Interviewer: An asparagine sits among leucines on the helical face of our target, Arabidopsis SKP1-like protein 14.

The target sequence: MSSNKIVLSSSDGESFEVEEAVARKLKIVEHMIEDDCVVTEVPLQNVTGKILSIVVEYCKKHVVDEESDEFKTWDEEFMKKFDQPTVFQLLLAANYLNIKGLLDLSAQTVADRIKDKTPEEIREIFNIENDFTPEEEAAVRKENAWAFE

The starting nanobody, numbered sequentially along the chain: QVQLQESGGGLVQAGGSLRLSCAASGRTSSIKLMGWYRQAPGKEREFVATINWSGDTEYADSVKGRFTISRDNAKNTVYLQMNSLKPEDTAVYYCAANRFDLARFPLIAWLIPPYWGQGTQVTVSS

This is the structural model for those sequences.
């Protein structure tokens, strides 16, 4: 098949067939192609199908790298559709996939939504998992107390 | 995990220069951003400078034009060149490594704690 289609596979088994230009917005995919790998299917073990569908929608809109008032307006309306845990999952996914535009957009959205919240409220709202033991968490909190003002 | 080792601190006269180093070891491939923070006695830790994997830099206003952050990718090391030092630059300087390139969004960067070094003392005498 001469079309440059790439299949993105989520961690929970959903598949998304996209044009190569859209897939290249995921820098992990672009890197594979630049390393002369034959790329037809890319498993993404850290991204669920729900989140990946949102990522793909963003990437399709932004296949051309440019800034405009149209893209800014679209981005703002796009992000309004998602609750706080979903926005945080997009932030994590954009960081994992190295999608700079989505990373910045998700980060700005989180920042706007947390400016009047306490650190405990923020962790609860964004459903942030804590992997530390109680002893480790106490040590990290002590070392980072200044960051939770 | 990631370990950060600072070096290069010390005592210097006002107007002098120092160069701090921070070597990263361990699982360094997860690091997207490295930077320097400082804490003077009785004050909160404050941002000084960051550099991302692309070489983009950010500086606190108080140090712009005097401090330069740089990196050596081959050594997984970042540097802080501190020129025209003033007594108010006296502090413990901490290296930090973040898994997110979010220097413009400091509150978000702390939702997942960074890795910190042990700190190095910089003392600027008049």
């Amino acid at each position: 098949m001469s079309s440059n289609k790439i299949v993105l596979s989520s961690s929970d088994g959903e598949s998304f067939e996209v044009e190569e230009a859209v897939a290249r917005k995921l820098k992990i995919v672009e890197h594979m192609i630049e390393d002369d790998c034959v790329v037809t299917e890319v498993p993404l073990q850290n991204v669920t199908g729900k989140i990946l569908s949102i990522v793909v929608e963003y990437c399709k809109k932004h296949v051309v790298d440019e800034e405009s008032d149209e893209f800014k307006t679209w981005d703002e309306e796009f992000m309004k559709k998602f609750d706080q845990p979903t926005v945080f999952q997009l932030l994590l996914a954009a960081n994992y996939l190295n999608i700079k535009g989505l990373l910045d957009l998700s980060a700005q959205t989180v920042a706007d939504r947390i400016k009047d919240k306490t650190p405990e409220e923020i962790r609860e709202i964004f459903n942030i998992e804590n992997d530390f033991t109680p002893e480790e968490e106490a040590a990290v909190r002590k070392e980072n107390a200044w960051a939770f003002e | 995990q990631v370990q950060l080792q600072e070096s290069g601190g010390g005592l210097v006269q006002a107007g002098g220069s120092l160069r701090l180093s921070c070597a990263a070891s361990g699982r360094t491939s997860s690091i997207k951003l490295m930077g320097w923070y400082r804490q003077a006695p009785g004050k909160e830790r404050e941002f000084v400078a960051t550099i991302n994997w692309s070489g983009d830099t950010e500086y606190a206003d108080s140090v712009k034009g005097r401090f330069t952050i740089s990196r050596d990718n081959a050594k997984n090391t970042v540097y802080l060149q501190m020129n025209s030092l003033k007594p108010e630059d006296t502090a413990v300087y901490y290296c930090a490594a973040n898994r997110f390139d979010l220097a413009r969004f400091p509150l978000i960067a702390w939702l997942i704690p960074p890795y910190w070094g042990q700190g190095t003392q910089v003392t600027v005498s008049s």

How do they meet?

Designer: Every structure and binding outcome here is predicted, with nothing measured. The two meet mostly through the binder's CDR3 loop. Its R99 makes a backbone hydrogen bond to that asparagine, target N95. Binder F100 rests on target L92 and N95, F105 on A107 and Q108, I108 on V110, and L111 on I122 and I128.

Interviewer: Is W110E enhancing, neutral or detrimental?

Designer: Neutral, by prediction, so the start remains the running best. In CDR3, W110 only grazes target W146, A147 and F148, and glutamate finds no steady partner. The binder shifts, its R27 gaining a salt bridge to target E137.

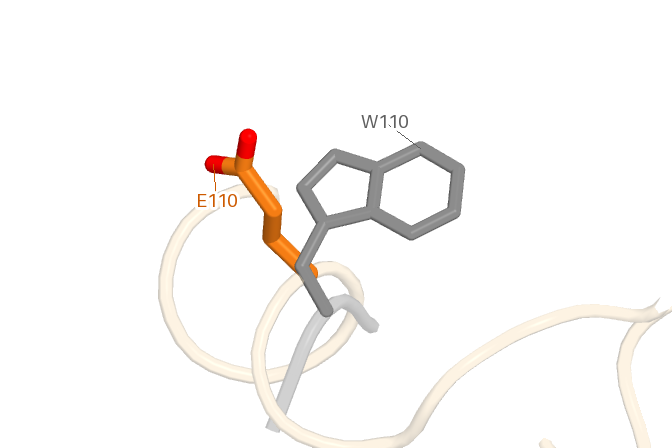
W110E, old side chain gray and new orange, with no target residue near enough to appear in blue. Each close-up shows one of several predicted models, with close polar atoms joined by dashes; the description keeps to bonds found in a majority of the models.

Interviewer: In which direction does R99L/F100M/I108L/P113A push binding?

Designer: Slightly upward in the model, making this the running best. Within CDR3, L99 keeps the backbone bond and meets target W146, M100 adds target L91, and L108 adds target A107, while A113 gives up target V140. Flexible, oily side chains may fit these helices better, but no single replacement can be credited.

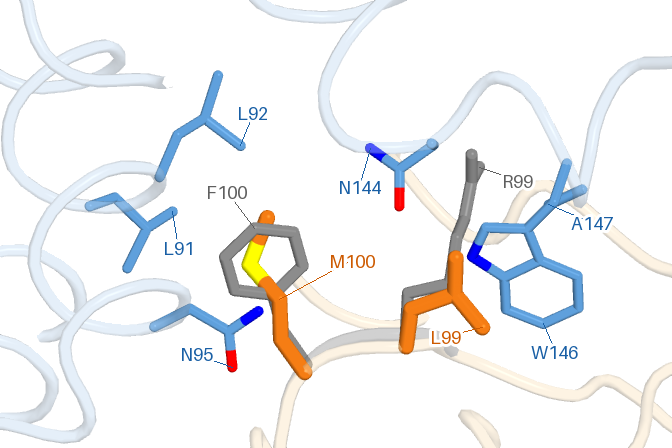
F100M and R99L with target L91, L92, N95 and W146.

Interviewer: Is L99K/M100W/R104S/W110F likely to hurt the interaction?

Designer: No, predicted binding stays about the same, and the variant is set aside. In a different pose, binder W100 also reaches target F88 and F126, while binder S104 loses the arginine's salt bridge to target D104. Gains and losses may cancel.

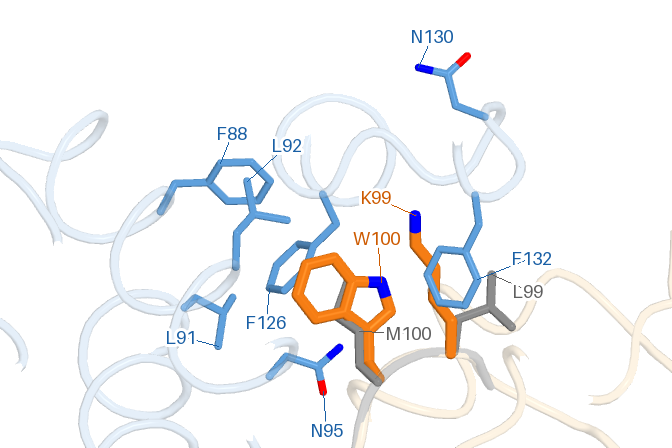
M100W and L99K with target F88, N95, F126 and F132.

Interviewer: For M100L, which way does binding change?

Designer: No directional change is predicted, so methionine stays. The shorter, branched leucine keeps target L92 and N95 but misses L91. The shifted binder gains salt bridges elsewhere, without net benefit.

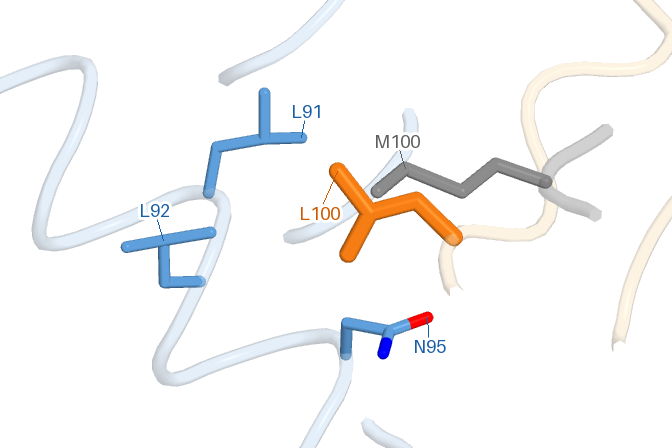
M100L with target L91, L92 and N95.

Interviewer: How would you classify the binder replacement N98I?

Designer: Slightly enhancing, as computed, and it is carried forward. Neither side chain steadily touches the target, so the effect may come through CDR3's shape. Binder L111 gains a backbone hydrogen bond to target R141, while binder R27 and L99 meet target E149 and A145.

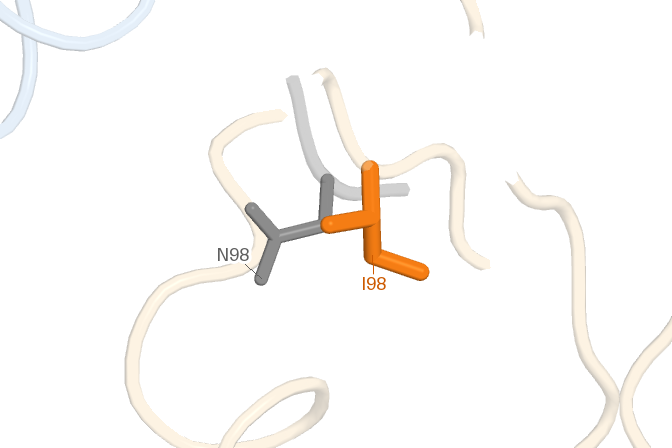
N98I, with no target residue close enough to draw.

Interviewer: Where does K32S/M100N/F105Y/I112D push binding?

Designer: Sharply downward in the prediction, so the running best stands. No reliable pose emerges. Binder M100 covers target L91 and L92 in the running best, and binder I112 covers target F88. Polar or charged groups plausibly suit that greasy patch poorly, though the four replacements cannot be separated.

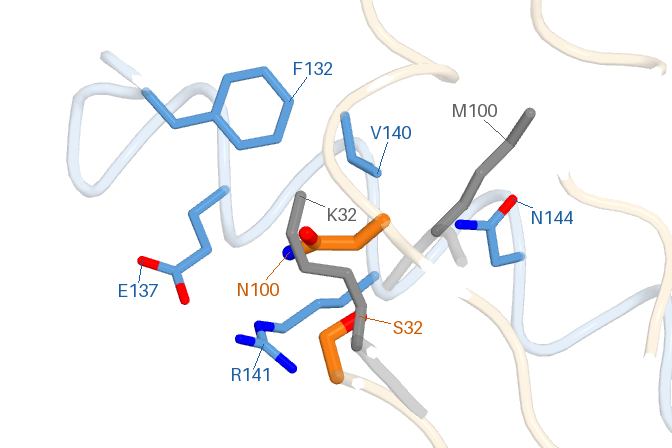
M100N and K32S with target F132, E137, V140 and R141.

Interviewer: Is A113Y likely to hurt?

Designer: Yes, it is predicted to hurt badly, and alanine stays. This CDR3 residue only brushes target R141, and with tyrosine the binder cannot be placed confidently. The ring may be too bulky where alanine and proline both fit.

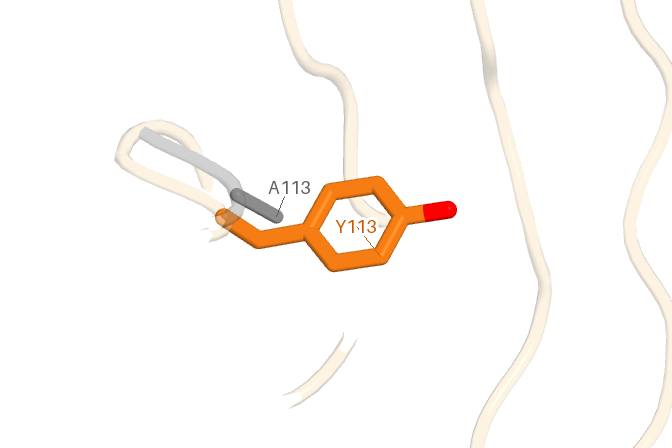
A113Y, with no target residue close enough to draw.

Interviewer: For W110E on the present running best, what is the direction?

Designer: Upward: modelled binding improves, and the replacement is kept. Binder W110 now lies against target P119, whereas glutamate has no steady contact. The pose adjusts, and binder K32 hydrogen-bonds to target N95. These contacts don't clearly explain the gain, but the earlier neutral result suggests that the surrounding sequence matters.

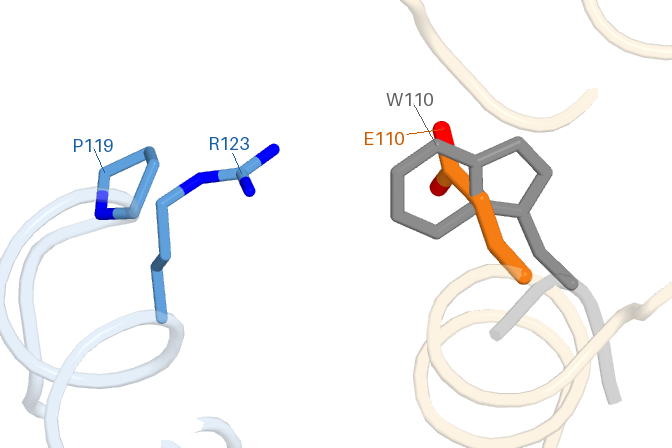
W110E with target P119 and R123.

Interviewer: Is R104G/I112L enhancing, neutral or detrimental?

Designer: Slightly enhancing by prediction, and both carry forward. Glycine removes a CDR3 arginine that by now only skims the target. Binder L112 keeps target F88 but releases F126. Binder D101 gains a salt bridge to target K100, perhaps outweighing the loss of binder K32's hydrogen bond.

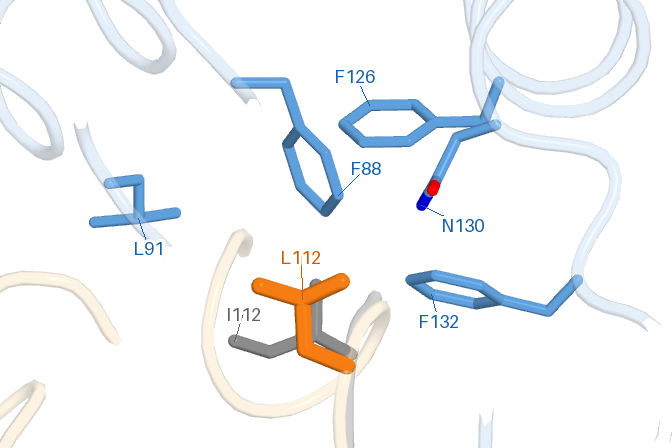
I112L with target F88, L91 and F126.

Interviewer: In which direction does S54D/E58N/L99R/M100L push binding?

Designer: Nowhere; predicted binding stays put, as does the running best. The two CDR2 positions have no lasting contact with the target. Binder R99 forms salt bridges with target D131 and E137, but binder D101 loses its bridge and L111 leaves target I122 and F126, possibly an even trade.

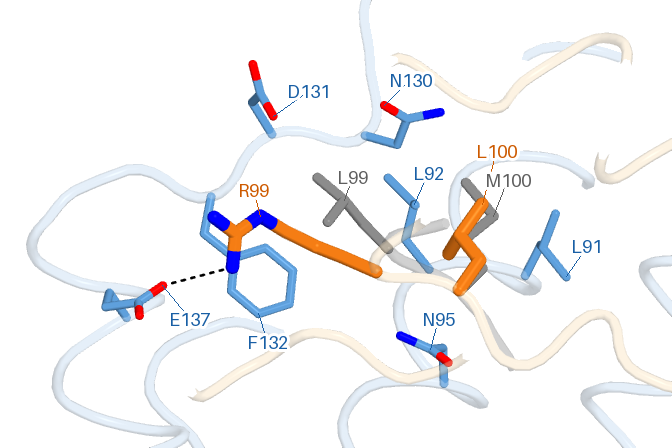
L99R and M100L with target N95, N130, D131 and E137.

Interviewer: Would L107I harm the interaction?

Designer: No, it is expected to stay about the same, and leucine remains. Neither isomer holds a steady contact from this CDR3 position. Binder L111 gains backbone hydrogen bonds to target W146 and A147 without evident benefit.

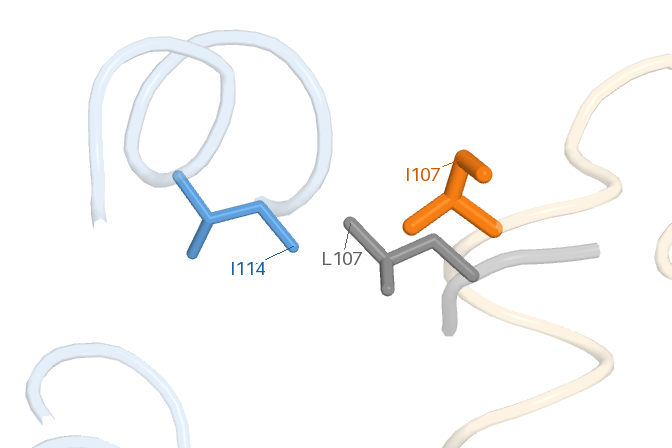
L107I with target I114.

Interviewer: For R27K/L99D/M100Y/Y115L, what is the direction?

Designer: Steeply downward in the model, so the variant is dropped. Binder Y100 touches target L92 and N95 but loses L91, a contact that leucine also gives up without a net penalty. Binder D99 makes a backbone bond to target N95, yet its charge may be unwelcome where arginine finds acidic partners. Other contacts are gained and no replacement is isolated, so the cause is unclear.

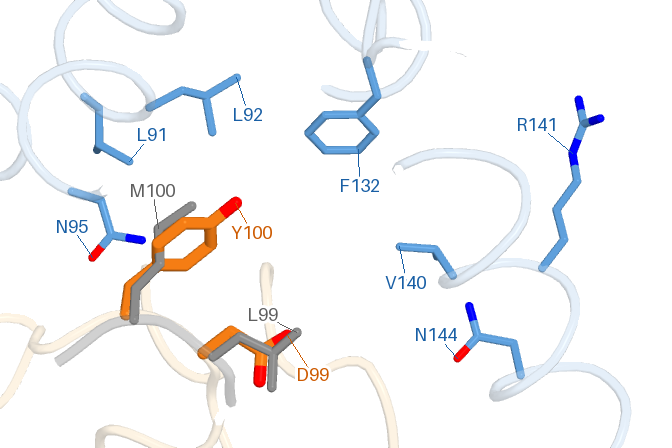
M100Y and L99D with target L91, L92, N95 and F132.

Interviewer: How would you classify F105Y?

Designer: Detrimental, as computed, so it is not kept. This CDR3 tyrosine retains target A107 and Q108, adds A111 and hydrogen-bonds to Q108. However, binder L112 leaves target F88, and binder R27 nears the like-charged target R141. Accommodating the hydroxyl may cost more than its bond returns.

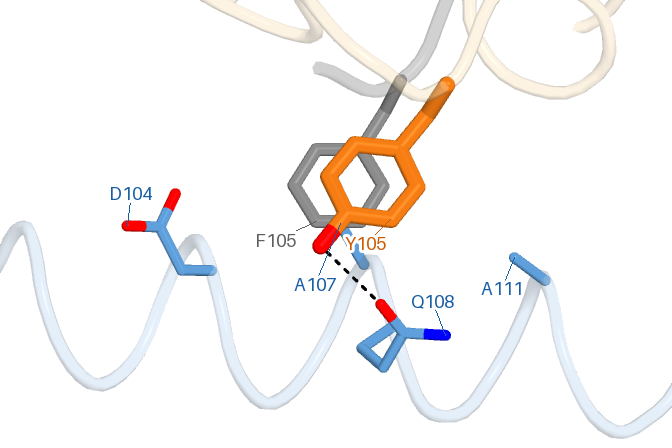
F105Y with target D104, A107, Q108 and A111.

Interviewer: Where does L108F push binding?

Designer: Far downward, by prediction, and leucine stays. Binder L108 nestles among target A107, V110 and F126, while phenylalanine yields no dependable pose. The space probably accepts leucine or isoleucine but not a ring.

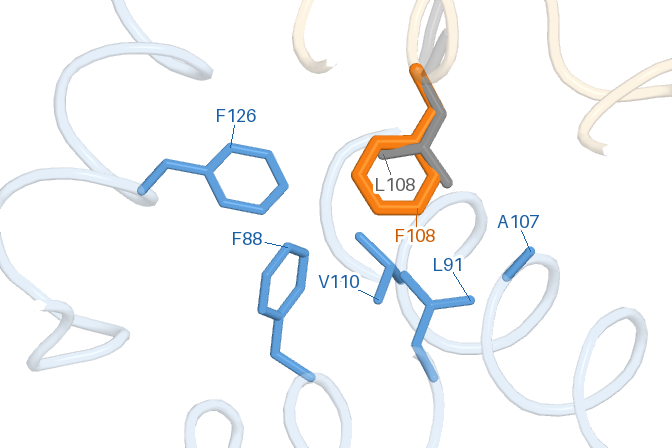
L108F with target A107, V110 and F126.

Interviewer: Is F105I likely to hurt?

Designer: Yes, a large loss is predicted, and the running best is unchanged. With no trustworthy pose, I can only infer that branched isoleucine cannot replace a flat ring against target A107 and Q108.

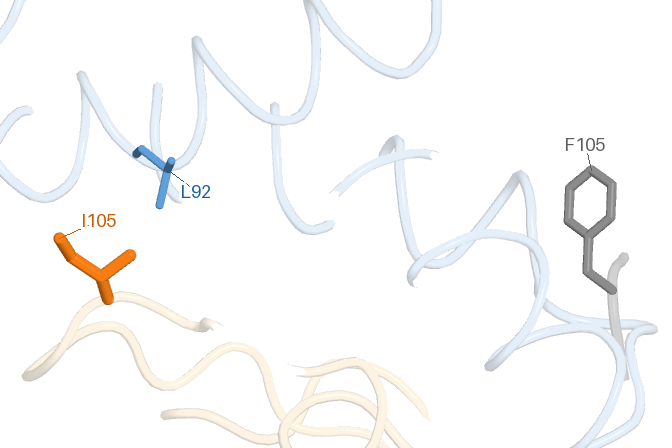
F105I with target L92.

Interviewer: Which design is best overall?

Designer: The one carrying N98I/R99L/F100M/R104G/I108L/W110E/I112L/P113A. Its predicted binding is far better than the start's, with moderate confidence in the interface.

Its sequence: QVQLQESGGGLVQAGGSLRLSCAASGRTSSIKLMGWYRQAPGKEREFVATINWSGDTEYADSVKGRFTISRDNAKNTVYLQMNSLKPEDTAVYYCAAILMDLAGFPLLAELLAPYWGQGTQVTVSS

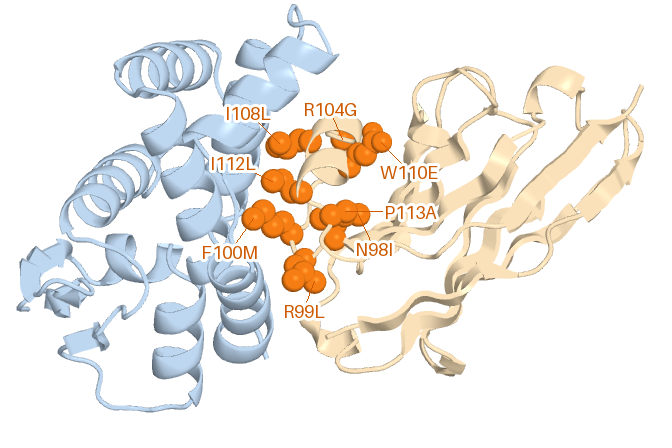
The final complex, target pale blue and binder pale orange, with side chains that differ from the start as orange spheres.

Interviewer: What does this target want from a binder?

Designer: The predictions favor a hydrophobic CDR3 face: phenylalanine at 105 against target A107 and Q108, leucine at 108 against target A107, V110 and F126, and aliphatic residues at 111 and 112 against target I122, F126 and F88. Binder M100 covers target L91 and N95, with leucine about as good, and binder D101 pairs with target K100. The predictions also favor glutamate over tryptophan at binder 110 once the surrounding CDR3 is altered. They disfavor tyrosine or isoleucine at 105, a bulky ring at 108 or 113 and, less certainly, polar replacements at 100 and 112.